Mutational analysis of a minibinder against a Flavobacterium Pab87-related domain

The target was a peptidase S12 Pab87-related C-terminal domain-containing protein from Flavobacterium sp. Its binding site, formed by loops and helical segments, combined aromatic and other nonpolar side chains with several acidic ones.

Target sequence, possibly a single domain of the protein: MLRNYTGKYKDNWFGNVNITLENGELRFSSEMSPLLKGVLCYYIDNTFVVKWDERSFDADAFIKFSKDFDGNPDGFVMKAISPETDFSYDFQDLDFKKVK

Starting minibinder, 94 residues: SFVDVVKEAAERIVEKYSDVLSDFSIEEIGDGVIRVILYDENGRALFLVKIRDLSSDKRKRGVDVEVMPLNPEYRKLEREIKETLKEILEELLR

Predicted structure:
Amino acid sequence: MLRNYTGKYKDNWFGNVNITLENGELRFSSEMSPLLKGVLCYYIDNTFVVKWDERSFDADAFIKFSKDFDGNPDGFVMKAISPETDFSYDFQDLDFKKVK
Amino acid sequence: SFVDVVKEAAERIVEKYSDVLSDFSIEEIGDGVIRVILYDENGRALFLVKIRDLSSDKRKRGVDVEVMPLNPEYRKLEREIKETLKEILEELLR
Repeated sequence: MLRNYTGKYKDNWFGNVNITLENGELRFSSEMSPLLKGVLCYYIDNTFVVKWDERSFDADAFIKFSKDFDGNPDGFVMKAISPETDFSYDFQDLDFKKVK
Repeated sequence: SFVDVVKEAAERIVEKYSDVLSDFSIEEIGDGVIRVILYDENGRALFLVKIRDLSSDKRKRGVDVEVMPLNPEYRKLEREIKETLKEILEELLR
């Protein structure tokens, strides 16, 4: 169920991200960077693609959720999709954990 | 201290790019990693910076600098900021 992915997730460097369910779609919203917001499009298994509302970022990314022992999402990691994405826009080091 | 070195480098970057940048914040976030946020004159965060002193890691030397643009208008400046920060940090650590 998509609702299980919703919540606040934190990376120590990037800060808080809110995953919300709006009109049947999961959305990504960065608290530190309000322009980094977008929709999560289902890809495969626990992996989605975030498509930023601001297309000039040109930095769409995979979001792969992890799950705890009970099958509940408890974090996610990210990876850039396009080889033409600015390499300094490297999401690989981000490691988000779900916050209570 | 490494934090003082990073603070000096951030001050120099803000000065060098003062047509875009006006201020910064700095925070130690653990594991030898320092977070720097670079702001414009309206207080908007334009760049998120991660700086790590590699000299404490047996397998690496120097500093590691990562820069993420938080505003697409200034995305192309990110590489220049990264390279300049790395040069300044390496100079200050000699």

In the starting complex, the binder's strands laid I29, R35, L48, K50 and M68 against target W13, and I37 against target M32. A binder loop carrying L70, N71 and P72 extended the interface, as did R75 and E78 in the second helix. All structures and changes in binding were computed, and none was measured. Each step mutated the best design so far, termed the incumbent, and only mutations that improved on it were carried forward.

1. With R35Y, V67L and P72Y, predicted binding came out far weaker than for the incumbent. In the strands, R35 had rested on target W13 and V67 had grazed target S88, while loop residue P72 had lain against target E54, S56 and F57. The variant could not be placed reliably, so the loss was not traceable to any one mutation.

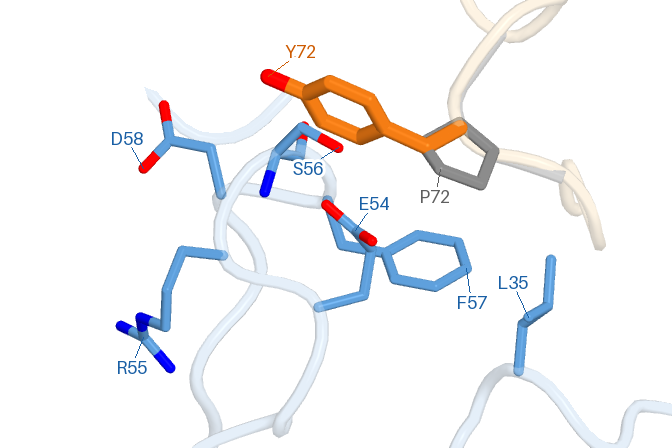
P72Y laid onto the earlier pose, with the old side chain gray, the new one orange and target residues, including E54, S56 and F57, blue. These views use one predicted model apiece and draw its polar contacts as dashes; the text follows the consensus of the predictions, so the two can differ.

2. A45D, K50V and R79W left the design an equally good binder in the prediction. The pose, however, changed. Loop position 45 exchanged a glancing contact with target M32 for a hydrogen bond to target Y43, and strand position 50 left target W13 to brush target C41 and Y42. Position 79 had no lasting contact in either form. The mutations were not retained.

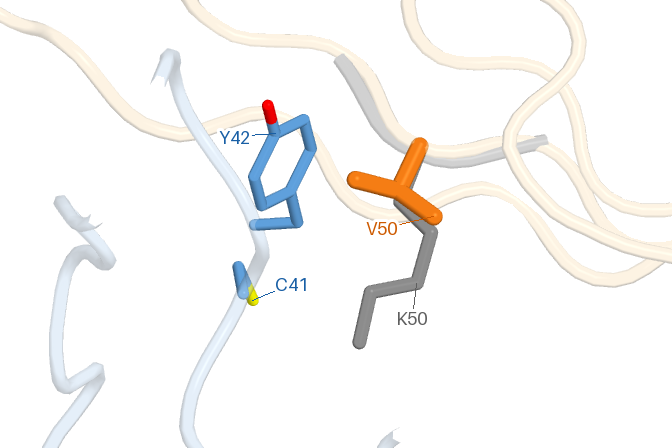
K50V beside target C41 and Y42, with the old binder laid onto the new pose.

3. For A45P, the predicted binding was essentially unchanged. Proline, like alanine, only grazed target M32, suggesting that this loop position was peripheral. Binder L70 lost its backbone hydrogen bond to target S33 at no evident net cost.

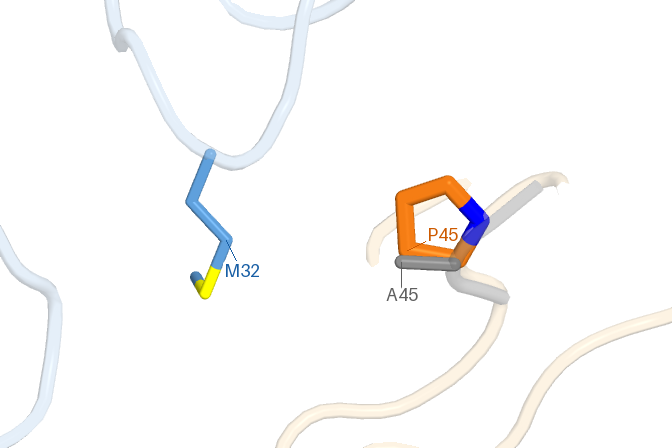
A45P with target M32.

4. With R35V, L48M and L70V, modelled binding came out far weaker. R35 had covered target W13, L48 in the third strand had met target W13, F14 and M32, and loop residue L70 had engaged target M32 and S33. No dependable pose emerged. All the replacements were nonpolar, which suggested that hydrophobic character alone did not satisfy this patch.

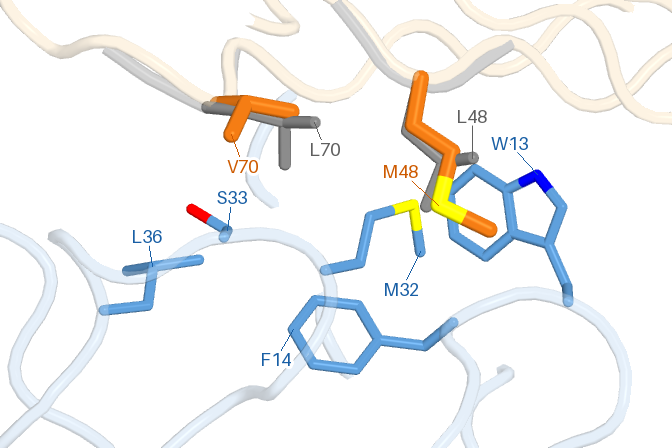
L70V and L48M laid onto the earlier pose, with target W13, F14, M32, S33 and L36.

5. L48F left the design a weaker predicted binder. Leucine had nestled against target W13, F14 and M32, whereas the phenylalanine variant had no reliable placement. This single mutation showed position 48 to be sensitive, plausibly because a larger, rigid ring fitted the space less well than a branched aliphatic chain.

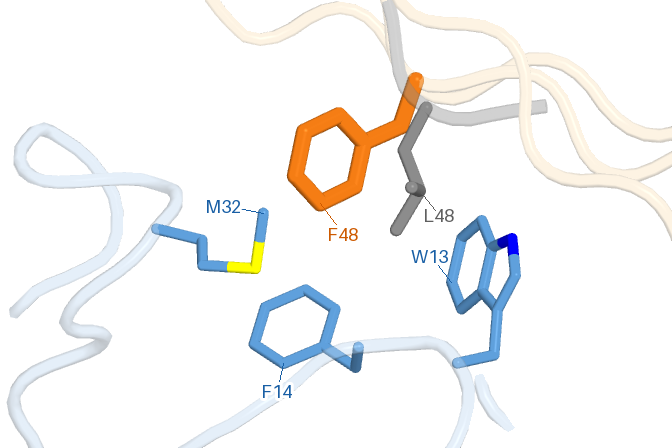
L48F with target W13, F14 and M32.

6. For P72I, computed binding was about level with the incumbent. The isoleucine kept this loop's contact with target E54 but traded target S56 and F57 for L35. Elsewhere, binder L48 parted from target M32, M68 parted from target F91, L70 lost its hydrogen bond to target S33, and D64 approached the like-charged target D93. The contacts did not explain why these shifts cost so little.

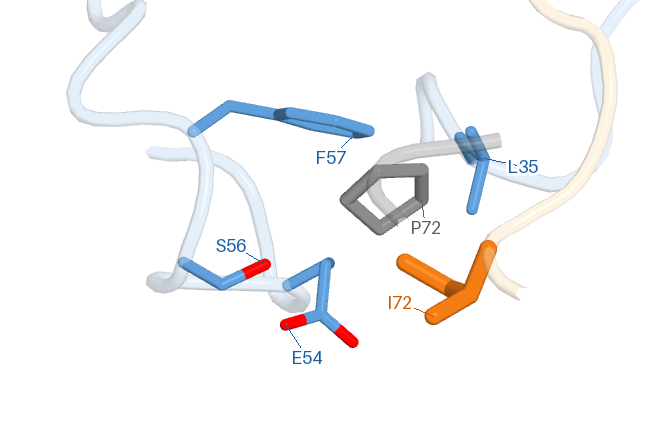
P72I with target L35, E54, S56 and F57.

7. With N71Q, predicted binding came out stronger, and the variant became the incumbent. The loop asparagine had lain against target L35, while glutamine, longer by a methylene, reached target P34. Binder R35 gained a hydrogen bond to the backbone of target W13, P72 moved from target S56 and F57 to L35, and M68 lost target F91. The benefit may have come from this resettling as much as from the glutamine's own contact.

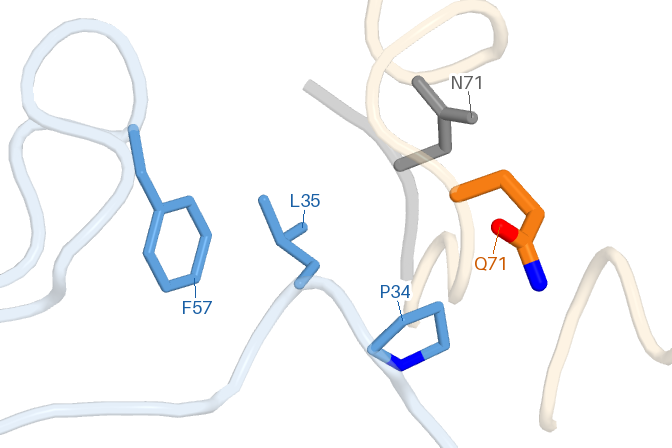
N71Q with target P34, L35 and F57.

8. L70R and E78Y left the design a far weaker binder in the model. L70 had sat against target M32 and S33, with a backbone hydrogen bond to the latter, and helix residue E78 had been close to the like charge of target D86. The variant's position was uncertain. A charged arginine beside the target's methionine was a plausible liability, but its effect was not separated from that of the tyrosine.

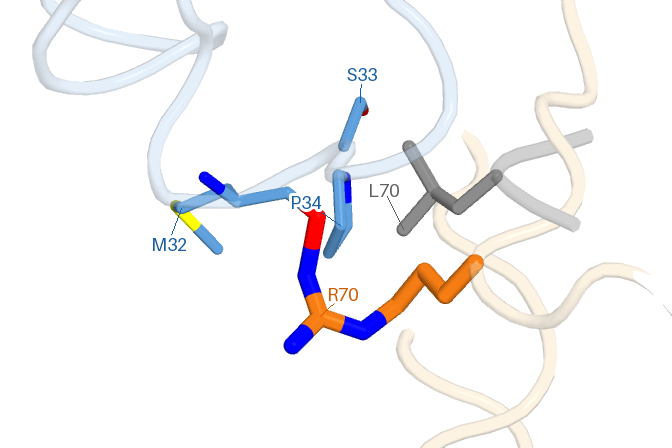
L70R with target M32, S33 and P34.

9. For R35E, E66N and E78Y, predicted binding was greatly weakened. R35 had both rested on target W13 and hydrogen-bonded to its backbone, strand residue E66 had made no persistent contact, and E78 had neighboured target D86. No trustworthy complex resulted. Glutamate at 35 could not have donated arginine's hydrogen bond, although the tyrosine shared with the previous step was also suspect.

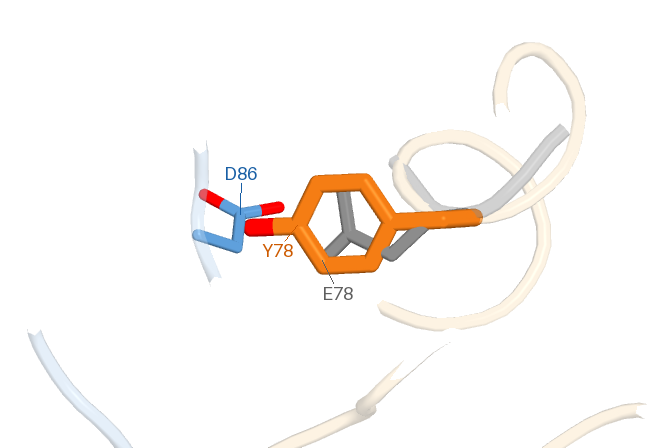
E78Y laid onto the earlier pose, with target D86.

10. With E66Q, L70A and E78V, computed binding came out far weaker. The mutations neutralised the unengaged E66, removed the charge of E78 near target D86, and truncated the leucine that had covered target M32 and S33. The binder found no well-defined pose. Lost packing at position 70 may have outweighed any electrostatic relief, and valine is also a poor helix former.

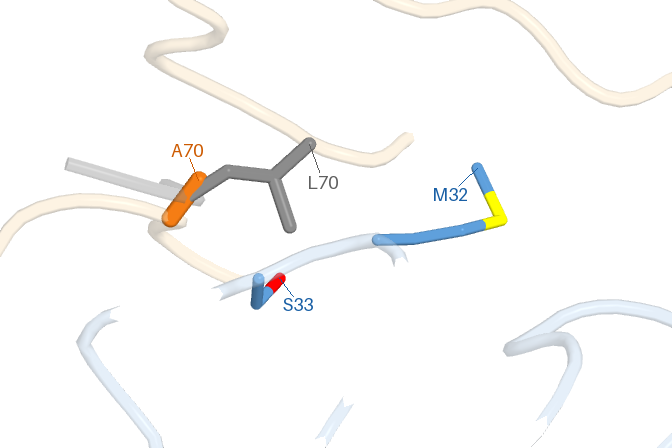
L70A with target M32 and S33.

11. D31A, R75K and E78A left the design a far stronger predicted binder, and all were carried forward. Loop position 31 had no regular target contact before or after. In the helix, R75 had lain on target L35 and F57 and hydrogen-bonded to target S56. K75 instead bonded to the backbone of target S56 and F57 and lay against target F57 and Y89. A78 merely brushed target S88, but no longer placed an acid beside target D86. Binder M68 regained target F91, P69 met target S88, and Q71 moved from target P34 to L35, which P72 released. Reduced repulsion and a well-seated lysine were likely contributors, though neither was isolated.

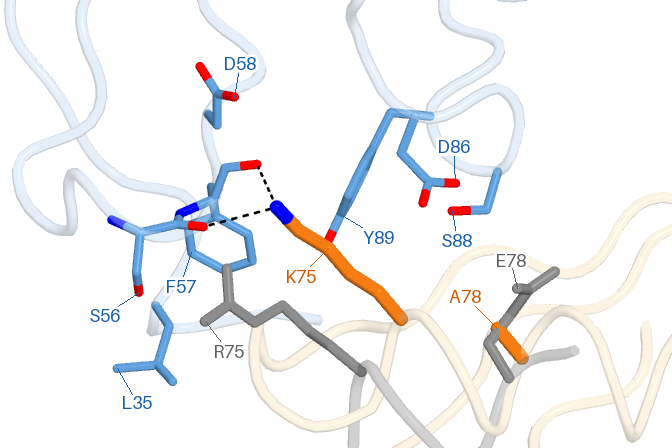
R75K and E78A with target residues including S56, F57, D86, S88 and Y89.

12. For R35K and E66K, predicted binding improved, giving a new incumbent. K35 kept arginine's contact with target W13 and added a hydrogen bond to its backbone, which the preceding incumbent had lacked. On the fourth strand, E66 had by then faced the like charges of target D90 and D93, and K66 formed salt bridges with both. Binder K75 also gained contact with target D86. Relief of repulsion at 66 was a reasonable explanation, but K35 may have shared the credit.

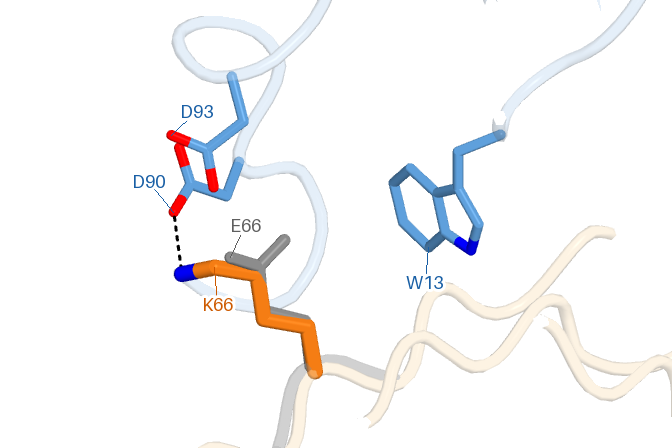
E66K with target W13, D90 and D93.

13. With K35M and R79N, modelled binding came out far weaker. Methionine still lay on target W13 but lost the hydrogen bond to its backbone. Helix residue R79 had formed a salt bridge with target D86 in the incumbent, whereas asparagine touched target F87 and hydrogen-bonded to target S88. Binder L70 also lost target M32, and K75 lost its packing against target F57 and D86. Removing positive charges opposite an acidic site probably contributed.

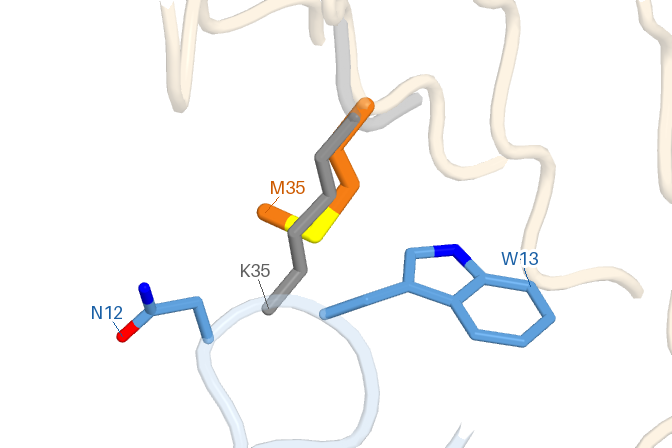
K35M with target N12 and W13.

14. D64R left the design an equally good binder by prediction. Neither side chain at this fourth-strand position kept contact with the target. Added positive charge apparently brought little when it had no acidic partner.

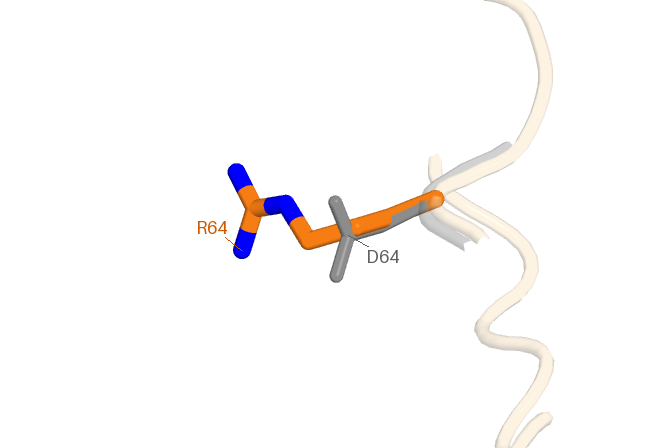
D64R, with no target residue close enough to be drawn.

15. For K66H and Q71E, computed binding was about unchanged. Histidine only skimmed target D90 and D93, where lysine had made salt bridges, and E71 kept the loop's contact with target L35. Unless the mutations offset each other, the bridges were dispensable, and avoiding an acid at 66 may have mattered more than supplying a cation.

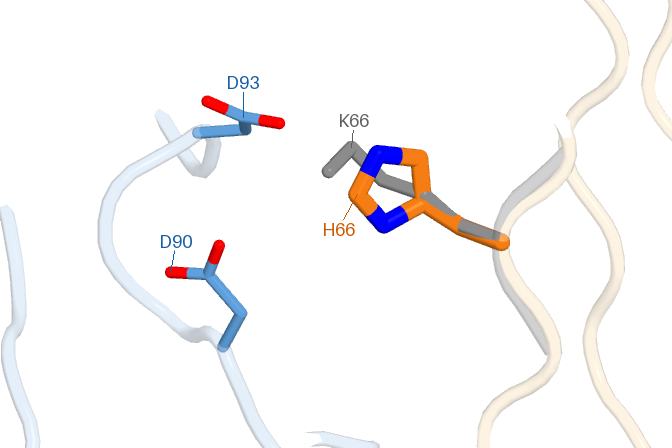
K66H with target D90 and D93.

16. With A45P, now made on the later incumbent, predicted binding came out about equal. Proline settled against target M32, which alanine had only grazed. The closer contact brought no advantage, in keeping with the tolerance of this loop position in step 3.

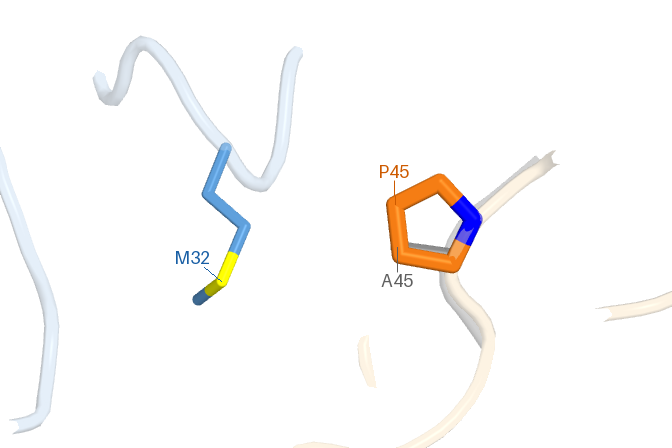
A45P beside target M32.

17. I29H and L70F left the design a far weaker predicted binder. In the first strand, position 29 moved from target W13 to N12. F70 kept leucine's contacts with target M32 and S33 and added a backbone hydrogen bond to S33, while binder M68 lost target F91. Reduced nonpolar cover of the target's aromatic rings offered one explanation, but a poor fit of the phenylalanine could not be excluded.

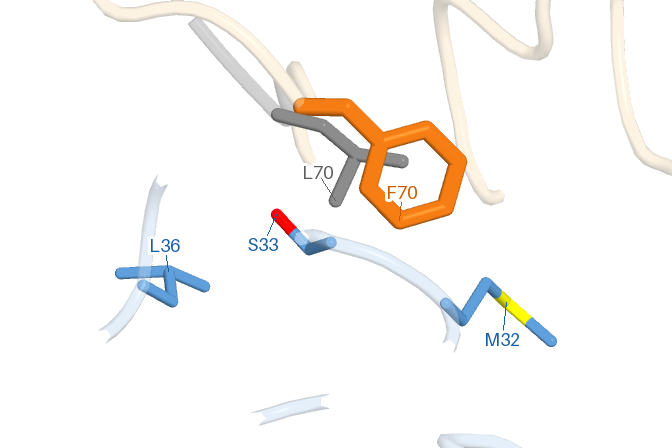
L70F with target M32, S33 and L36.

18. For I29L, L48Y and P72V, modelled binding was greatly weakened. L29 stayed on target W13 and gained a backbone hydrogen bond to target N12. However, Y48 kept only target M32, losing W13 and F14, and V72 kept only target E54, losing S56 and F57. Binder I37 left target M32, M68 left target F91, K66 lost its bridge to target D90, and D64 neared target D93. Together with step 5, this suggested that an aromatic ring at 48 disturbed the seating of the sheet.

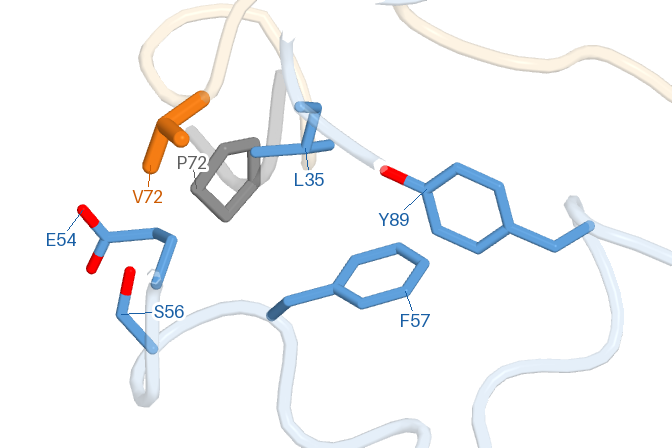
P72V with target L35, E54, S56, F57 and Y89.

The best design was the incumbent from step 12, carrying D31A, R35K, E66K, N71Q, R75K and E78A. It was predicted to bind far more strongly than the starting design, and its interface was modelled with confidence.

Final sequence: SFVDVVKEAAERIVEKYSDVLSDFSIEEIGAGVIKVILYDENGRALFLVKIRDLSSDKRKRGVDVKVMPLQPEYKKLAREIKETLKEILEELLR

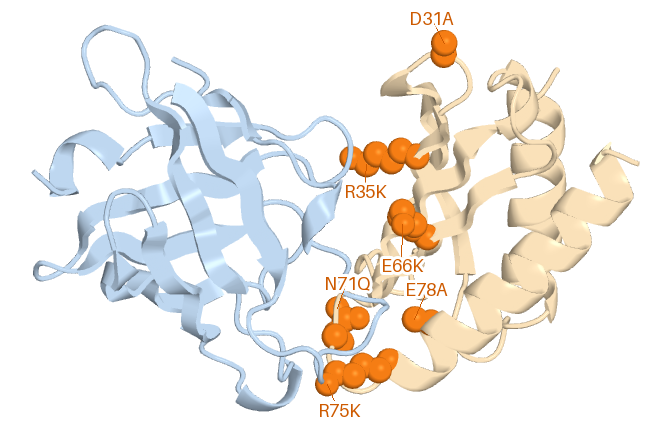
The whole final complex, with the target pale blue, the binder pale orange and the side chains that differ from the start as orange spheres.

Overall, the predictions favored a closely fitted, largely aliphatic surface over target W13, F14 and M32. Binder I29, I37, L48, M68 and L70 supplied it, with K50 also lying on target W13 and M68 extending to target Y89 and F91. Backbone hydrogen bonds joined binder V49 to target W13 and binder P69 to target Y89. Leucine at 48 had the most direct support, since phenylalanine alone weakened predicted binding. Every variant that replaced I29 or L70 fared far worse, although each carried other mutations.

Around this core, the predictions favored long, basic side chains able both to pack and to donate hydrogen bonds: lysine at 35 against target W13, and lysine at 75 against target S56, F57 and Y89. Opposite target D86, D90 and D93, they favored alanine at 78, arginine at 79, and lysine or histidine at 66, all inferred from combined mutations. Glutamine was preferred to asparagine at binder position 71, while proline at 45, arginine at 64 and isoleucine at 72 were tolerated without gain. The features to avoid were aromatic rings at 48, acids facing the target's aspartates and, more tentatively, bulky residues at 78 or loss of the basic side chain at 35.